# An antibody Fv against a bacterial acetyltransferase

A glutamate on a helical stretch of this bacterial acetyltransferase sits where the antibody's second and third heavy-chain loops meet, with other acidic residues nearby. All structures and binding effects described here are computed, and none is measured.

Target sequence: MTDLRFDFIDPRHPLYEGELELRFRVLREPLGHAREDVKFPFENESLHLVAHAGGVVQGCVLFNPEDAHSGRLFQMAVLPSLQGKGLGAKLVRALEDELRKRGFRHVHLHARAPVVPFYERLGYAVYDEPFVEVGIPHRHMQRDL

Starting Fv: VH: QVQLQESGPGLVKPSETLSLTCTVSGFSVSLIGWHWVRQAPGKGLEWLGVIYGNGNTIYNTPFTSRLTISVDTSKNQFSLKLSSVTAADTAVYYCARSHEGPLRHWGQGTLVTVSS VL: EIVLTQSPDFQSVTPKEKVTITCRASQSVKKSLHWYQQKPDQSPKLLIKHASTLASGIPSRFSGSGSGTDFTLTINSLEAEDAATYYCQQSGKDPFTFGQGTKLEIK

Numbering is sequential along each chain, not by an antibody scheme, and antibody residues are marked heavy or light. The glutamate is target Glu45, which initially lies against heavy Tyr52 and hydrogen-bonds to heavy Ser98 and the backbone of heavy Glu100. Each candidate is built on, and compared with, the baseline, meaning the best design so far.

## Heavy CDR2 and the light-chain loops

The first candidate is heavy Asn56Gln/Ile58Tyr. Heavy Asn56 rests against target Arg12 and hydrogen-bonds to target Asn44, which heavy Ile58 only grazes. The Fv bearing this pair is predicted to stick far worse than the baseline. It docks differently, with the glutamine on target Arg105 and the tyrosine on target His69. Either larger side chain could be responsible.

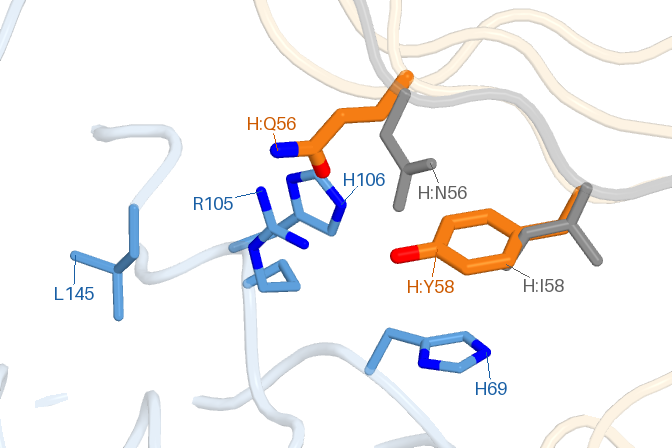
Heavy Asn56Gln/Ile58Tyr near target His69 and Arg105, with the baseline overlaid on the candidate's pose, old side chains in gray, new ones in orange and target residues in blue. In every panel, a dashed line is a polar contact in that particular model; the discussion ignores those that don't recur across predictions.

Light Ser32Ile/Gly92Thr replaces small residues in CDR1 and CDR3 that both skim target Pro41. With these changes, the Fv is expected to bind worse. The pose differs, bringing the isoleucine against target Glu66 and Asp67 and the threonine near target Ala68. Beta-branched side chains may fit poorly beside the proline, though neither change is tested alone.

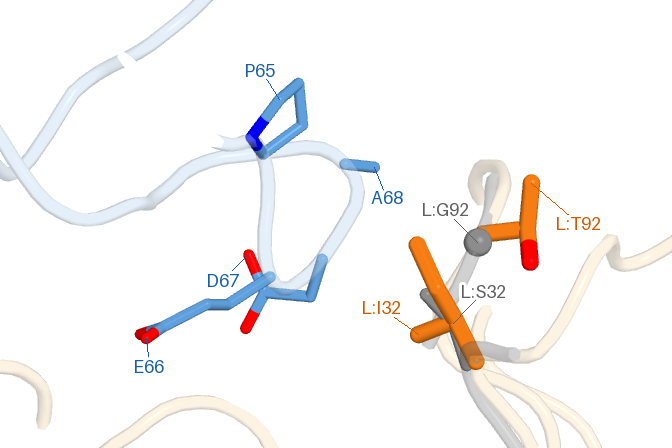
Light Ser32Ile/Gly92Thr near target Glu66, Asp67 and Ala68, with the baseline overlaid on the candidate's pose.

## Across the heavy-chain loops

Heavy His99Asn changes a CDR3 residue lying against target Glu66. Against the target, this variant performs better than the baseline in the prediction, and it is carried forward. The asparagine hydrogen-bonds to the backbone of target Pro65, and heavy Leu31 now meets that proline too. A smaller polar side chain probably lets the loops settle closer to this strand.

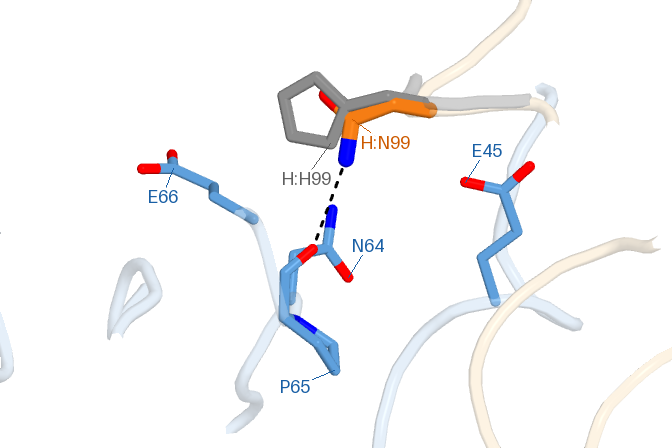
Heavy His99Asn beside target Asn64, Pro65 and Glu66.

Next comes heavy Asn56Trp/light Gly92Trp. The asparagine contacts target Arg12 and Asn44, while the glycine just reaches target Pro41. Set against the baseline, the variant is computed to bind far more weakly. The tryptophans lie on target Arg12 and Pro41 respectively, but target Asn44 loses its hydrogen bonds to heavy positions 54 and 56. The added bulk seems a poor trade for that polar network.

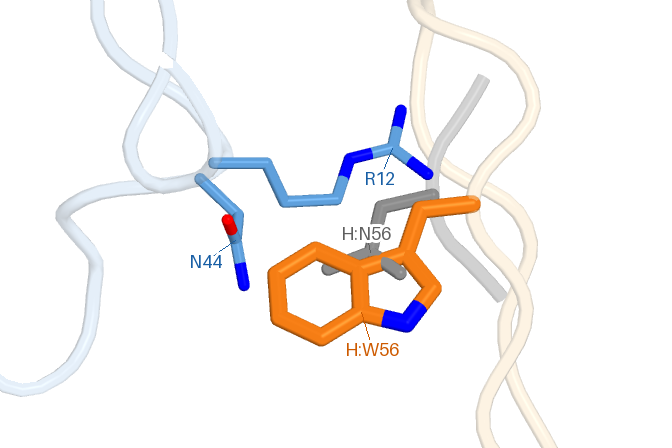
Heavy Asn56Trp beside target Arg12 and Asn44.

Heavy Phe27Tyr adds a hydroxyl to a CDR1 ring that rests on target Asp67 and Ala68. The change renders the Fv far less potent in predicted binding. No reliable pose emerges, so contacts cannot explain the loss, but the hydroxyl may lack room or a partner.

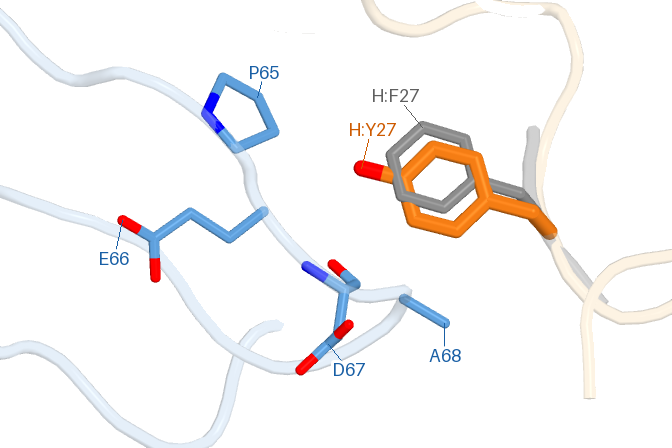
Heavy Phe27Tyr overlaid on the baseline pose, beside target Pro65 through Ala68.

Heavy Ile58Tyr now appears alone, at a CDR2 position with no consistent target contact. The computed verdict is a large loss. The tyrosine again finds target His69, the pose shifts, and both the heavy Asn54 backbone bond to target Arg12 and the light Lys30 salt bridge to target Asp37 disappear. The ring appears to draw the Fv out of register, which could also account for the first candidate.

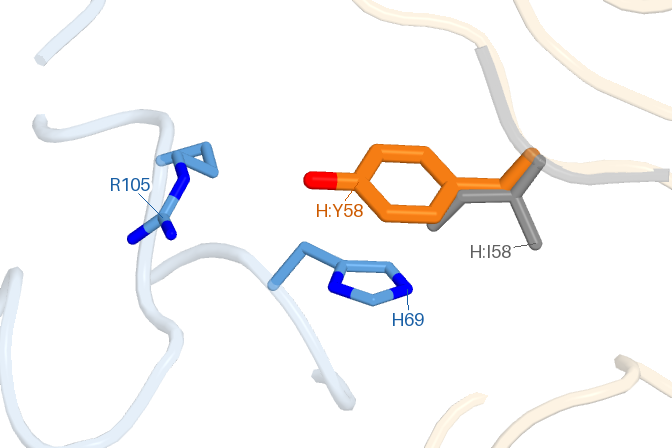
Heavy Ile58Tyr near target His69 and Arg105, with the baseline overlaid on the candidate's pose.

Heavy Gly33Asn adds a side chain where CDR1 brushes target Glu45. The Fv bearing it is predicted to hold the target far worse than the baseline does. Its placement is too uncertain to read contacts from. Glycine may be needed for space or for the loop's backbone shape.

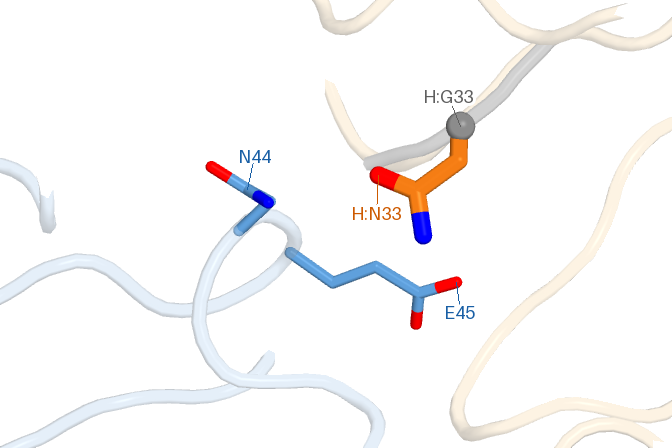
Heavy Gly33Asn overlaid on the baseline pose, beside target Asn44 and Glu45.

## Light CDR1 and the target's proline loop

Light Ser32Tyr changes the serine that skims target Pro41. If it is made, the Fv is expected to bind better, so it joins heavy His99Asn in the baseline. The ring lies against target Pro41 and Phe42. Flat aromatic faces pair well with proline and phenylalanine, an advantage the earlier isoleucine would presumably lack.

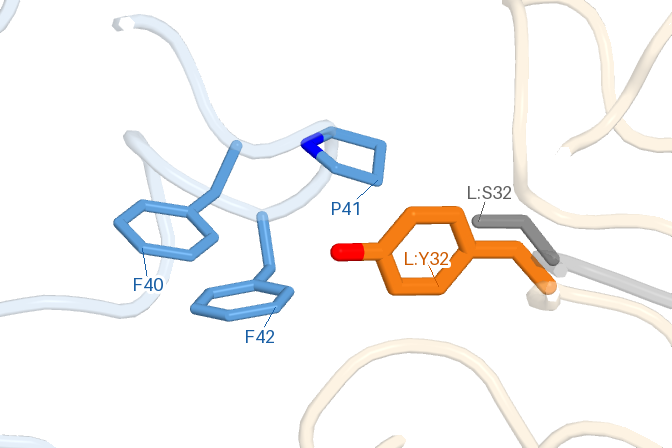
Light Ser32Tyr beside target Phe40, Pro41 and Phe42.

## The heavy chain over the acidic patch

Heavy Ser98Lys/Asn99Lys replaces the CDR3 residues that hydrogen-bond to target Glu45 and the target Pro65 backbone. In the model, this variant performs far worse than the baseline. The Fv docks another way, with heavy Lys98 bonding to target Asp67 and Ser70, and heavy Lys99 pairing with target Asp128. Although their charge suits an acidic surface, the lysines are probably too long for the original arrangement.

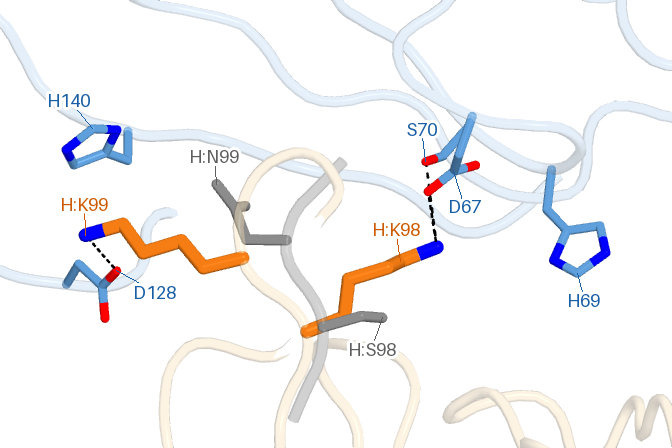
Heavy Ser98Lys/Asn99Lys near target Asp67, Ser70 and Asp128, with the baseline overlaid on the candidate's pose.

Heavy Ile32Gly/Pro102Ala removes a CDR1 side chain resting on target Glu45 and Pro65, and replaces a CDR3 proline with no lasting target contact. Compared with the baseline, the variant is predicted to bind tighter, and both changes are kept. Neither new residue makes much contact, but heavy Val2, Phe27 and Leu31 gain packing against target Ala68, Pro65 and Leu47 respectively. Heavy Asn54 loses a bond to the target Asn44 backbone, heavy Glu100 loses one to target Asn64, and heavy Asn56 leaves target Arg12. The loops may reseat in favor of nonpolar packing, through either change or both.

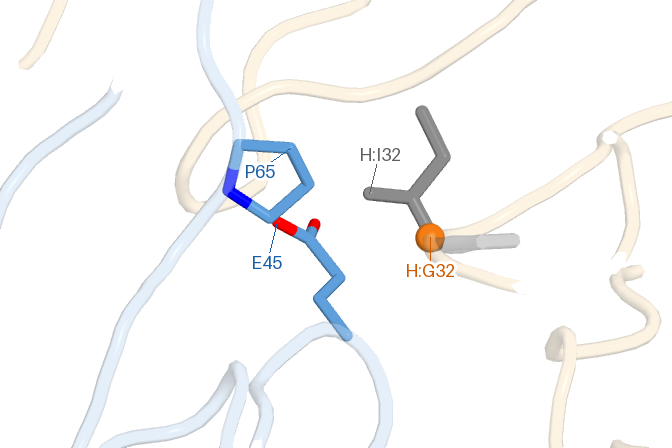
Heavy Ile32Gly beside target Glu45 and Pro65.

Heavy Tyr52Phe takes the hydroxyl off the CDR2 ring covering target Asn44 and Glu45. It leaves predicted binding neither clearly stronger nor weaker, and the baseline stays. Phenylalanine covers the same residues, suggesting that the ring does the work.

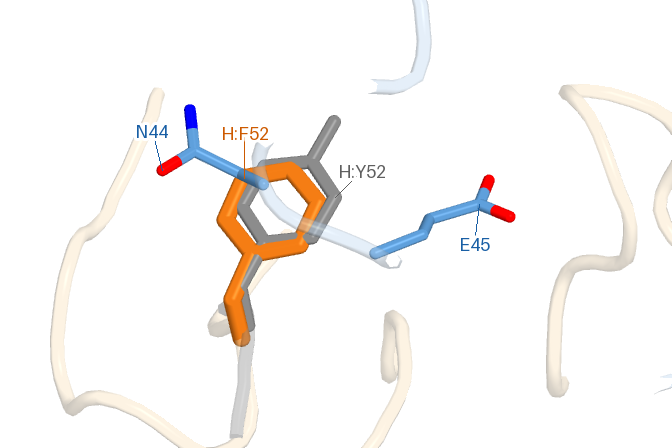
Heavy Tyr52Phe beside target Asn44 and Glu45.

Heavy Asn56Ser/Arg104Glu shortens a hydrogen-bond partner of target Asn44 and reverses the charge of a CDR3 residue that leans on target Glu66 and forms a salt bridge with target Asp67. The computed verdict is roughly neutral, and the pair is not kept. The serine bonds to target Arg12, while the glutamate hardly reaches target Glu66. Heavy Asn99 loses its bonds to target Asn64 and Pro65, but heavy Glu100 regains target Asn64 and light Tyr32 regains target Phe42. Gains and losses may cancel.

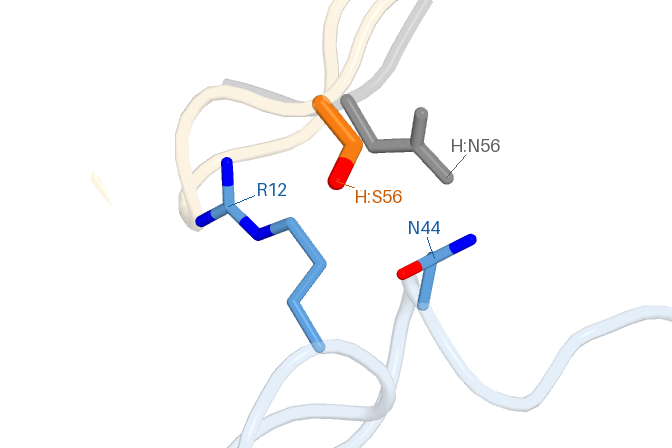
Heavy Asn56Ser beside target Arg12 and Asn44.

Heavy His105Tyr/light Gly92Lys alters marginal contacts, the histidine's with target Glu66 and Asp67 and the glycine's with target Pro41. The Fv bearing both is predicted to stick about as well as the baseline, which stands. The tyrosine hydrogen-bonds to target Asp67 and the lysine stays peripheral. Heavy Asn99 and Glu100 lose contacts with target Asn64, perhaps offsetting the new bond.

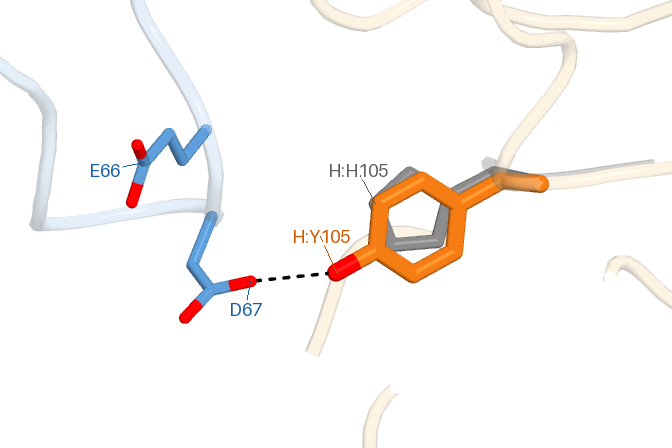
Heavy His105Tyr beside target Glu66 and Asp67.

Heavy Tyr52Phe/Ser98Arg changes both the ring over target Glu45 and the serine bonded to it. With this pair, the Fv is expected to bind far worse. The ring keeps its contacts and the arginine forms a salt bridge with target Glu45, but heavy Asn99 loses its hold on target Asn64 and Glu66, and heavy Asn56 its packing against target Asn44. Since the phenylalanine alone is neutral, the arginine is the likely cause, probably through crowding.

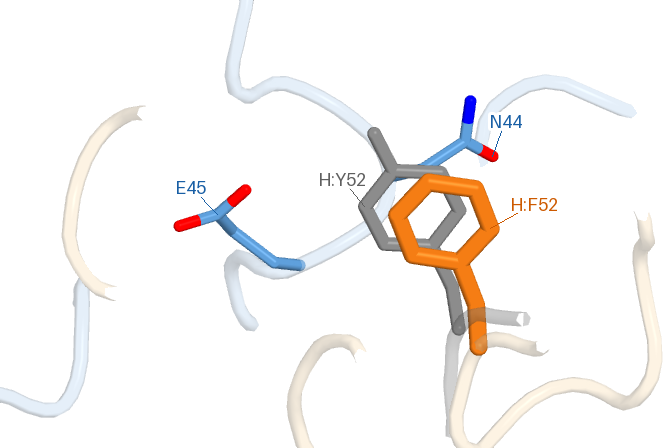
Heavy Tyr52Phe, from the paired candidate, beside target Asn44 and Glu45.

Heavy Phe27Asn puts a small amide in place of the ring that now nestles among target Pro65, Asp67, Ala68 and Phe104. It renders the Fv a far weaker binder in the model. The pose differs, leaving the asparagine loosely near target Tyr127, Asp128 and Gln142. Together with the tyrosine result, this suggests a niche suited to a wholly nonpolar ring.

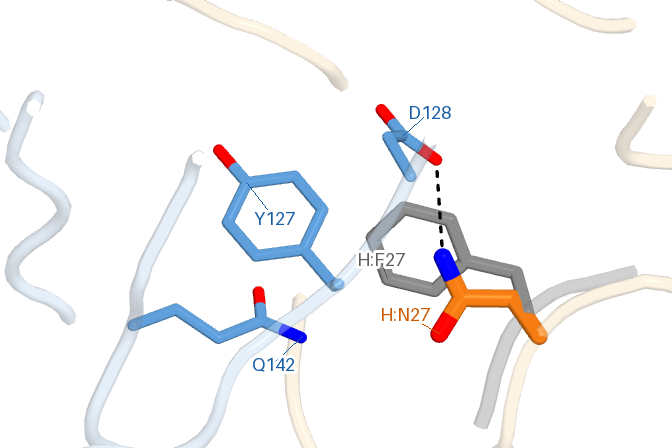
Heavy Phe27Asn near target Tyr127, Asp128 and Gln142, with the baseline overlaid on the candidate's pose.

## The whole interface

The best design carries heavy Ile32Gly/His99Asn/Pro102Ala and light Ser32Tyr. It is predicted to bind far better than the start, with a confidently modelled interface.

Final Fv: VH: QVQLQESGPGLVKPSETLSLTCTVSGFSVSLGGWHWVRQAPGKGLEWLGVIYGNGNTIYNTPFTSRLTISVDTSKNQFSLKLSSVTAADTAVYYCARSNEGALRHWGQGTLVTVSS VL: EIVLTQSPDFQSVTPKEKVTITCRASQSVKKYLHWYQQKPDQSPKLLIKHASTLASGIPSRFSGSGSGTDFTLTINSLEAEDAATYYCQQSGKDPFTFGQGTKLEIK

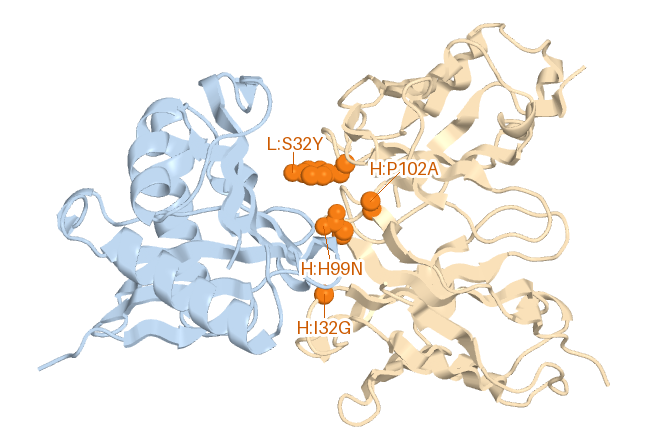
The final complex, with the target pale blue, the Fv pale orange and side chains that differ from the start as orange spheres.

The predictions favor compact polar residues at the center: heavy Ser98 and the backbone of heavy Glu100 and Gly101 around target Glu45, and heavy Asn99 along target Asn64 to Glu66. Around them, they favor nonpolar heavy Phe27 and Leu31 on target Pro65 and Phe104, tyrosine or phenylalanine at heavy 52, and light Tyr32 on target Pro41. Heavy Asn54 and Asn56 bond to target Asn44. Salt bridges join heavy Glu100, light Lys30 and light Lys31 to target Arg72, Asp37 and Glu133 respectively, while that of heavy Arg104 appears replaceable.

Small residues are favored at heavy 33 and, as a pair, at heavy 32 and 102. The predictions argue against added polarity at heavy 27, tyrosine at heavy 58 and, less certainly, extra bulk at heavy 56. They also disfavor long cations at heavy 98, even when these find an acidic partner.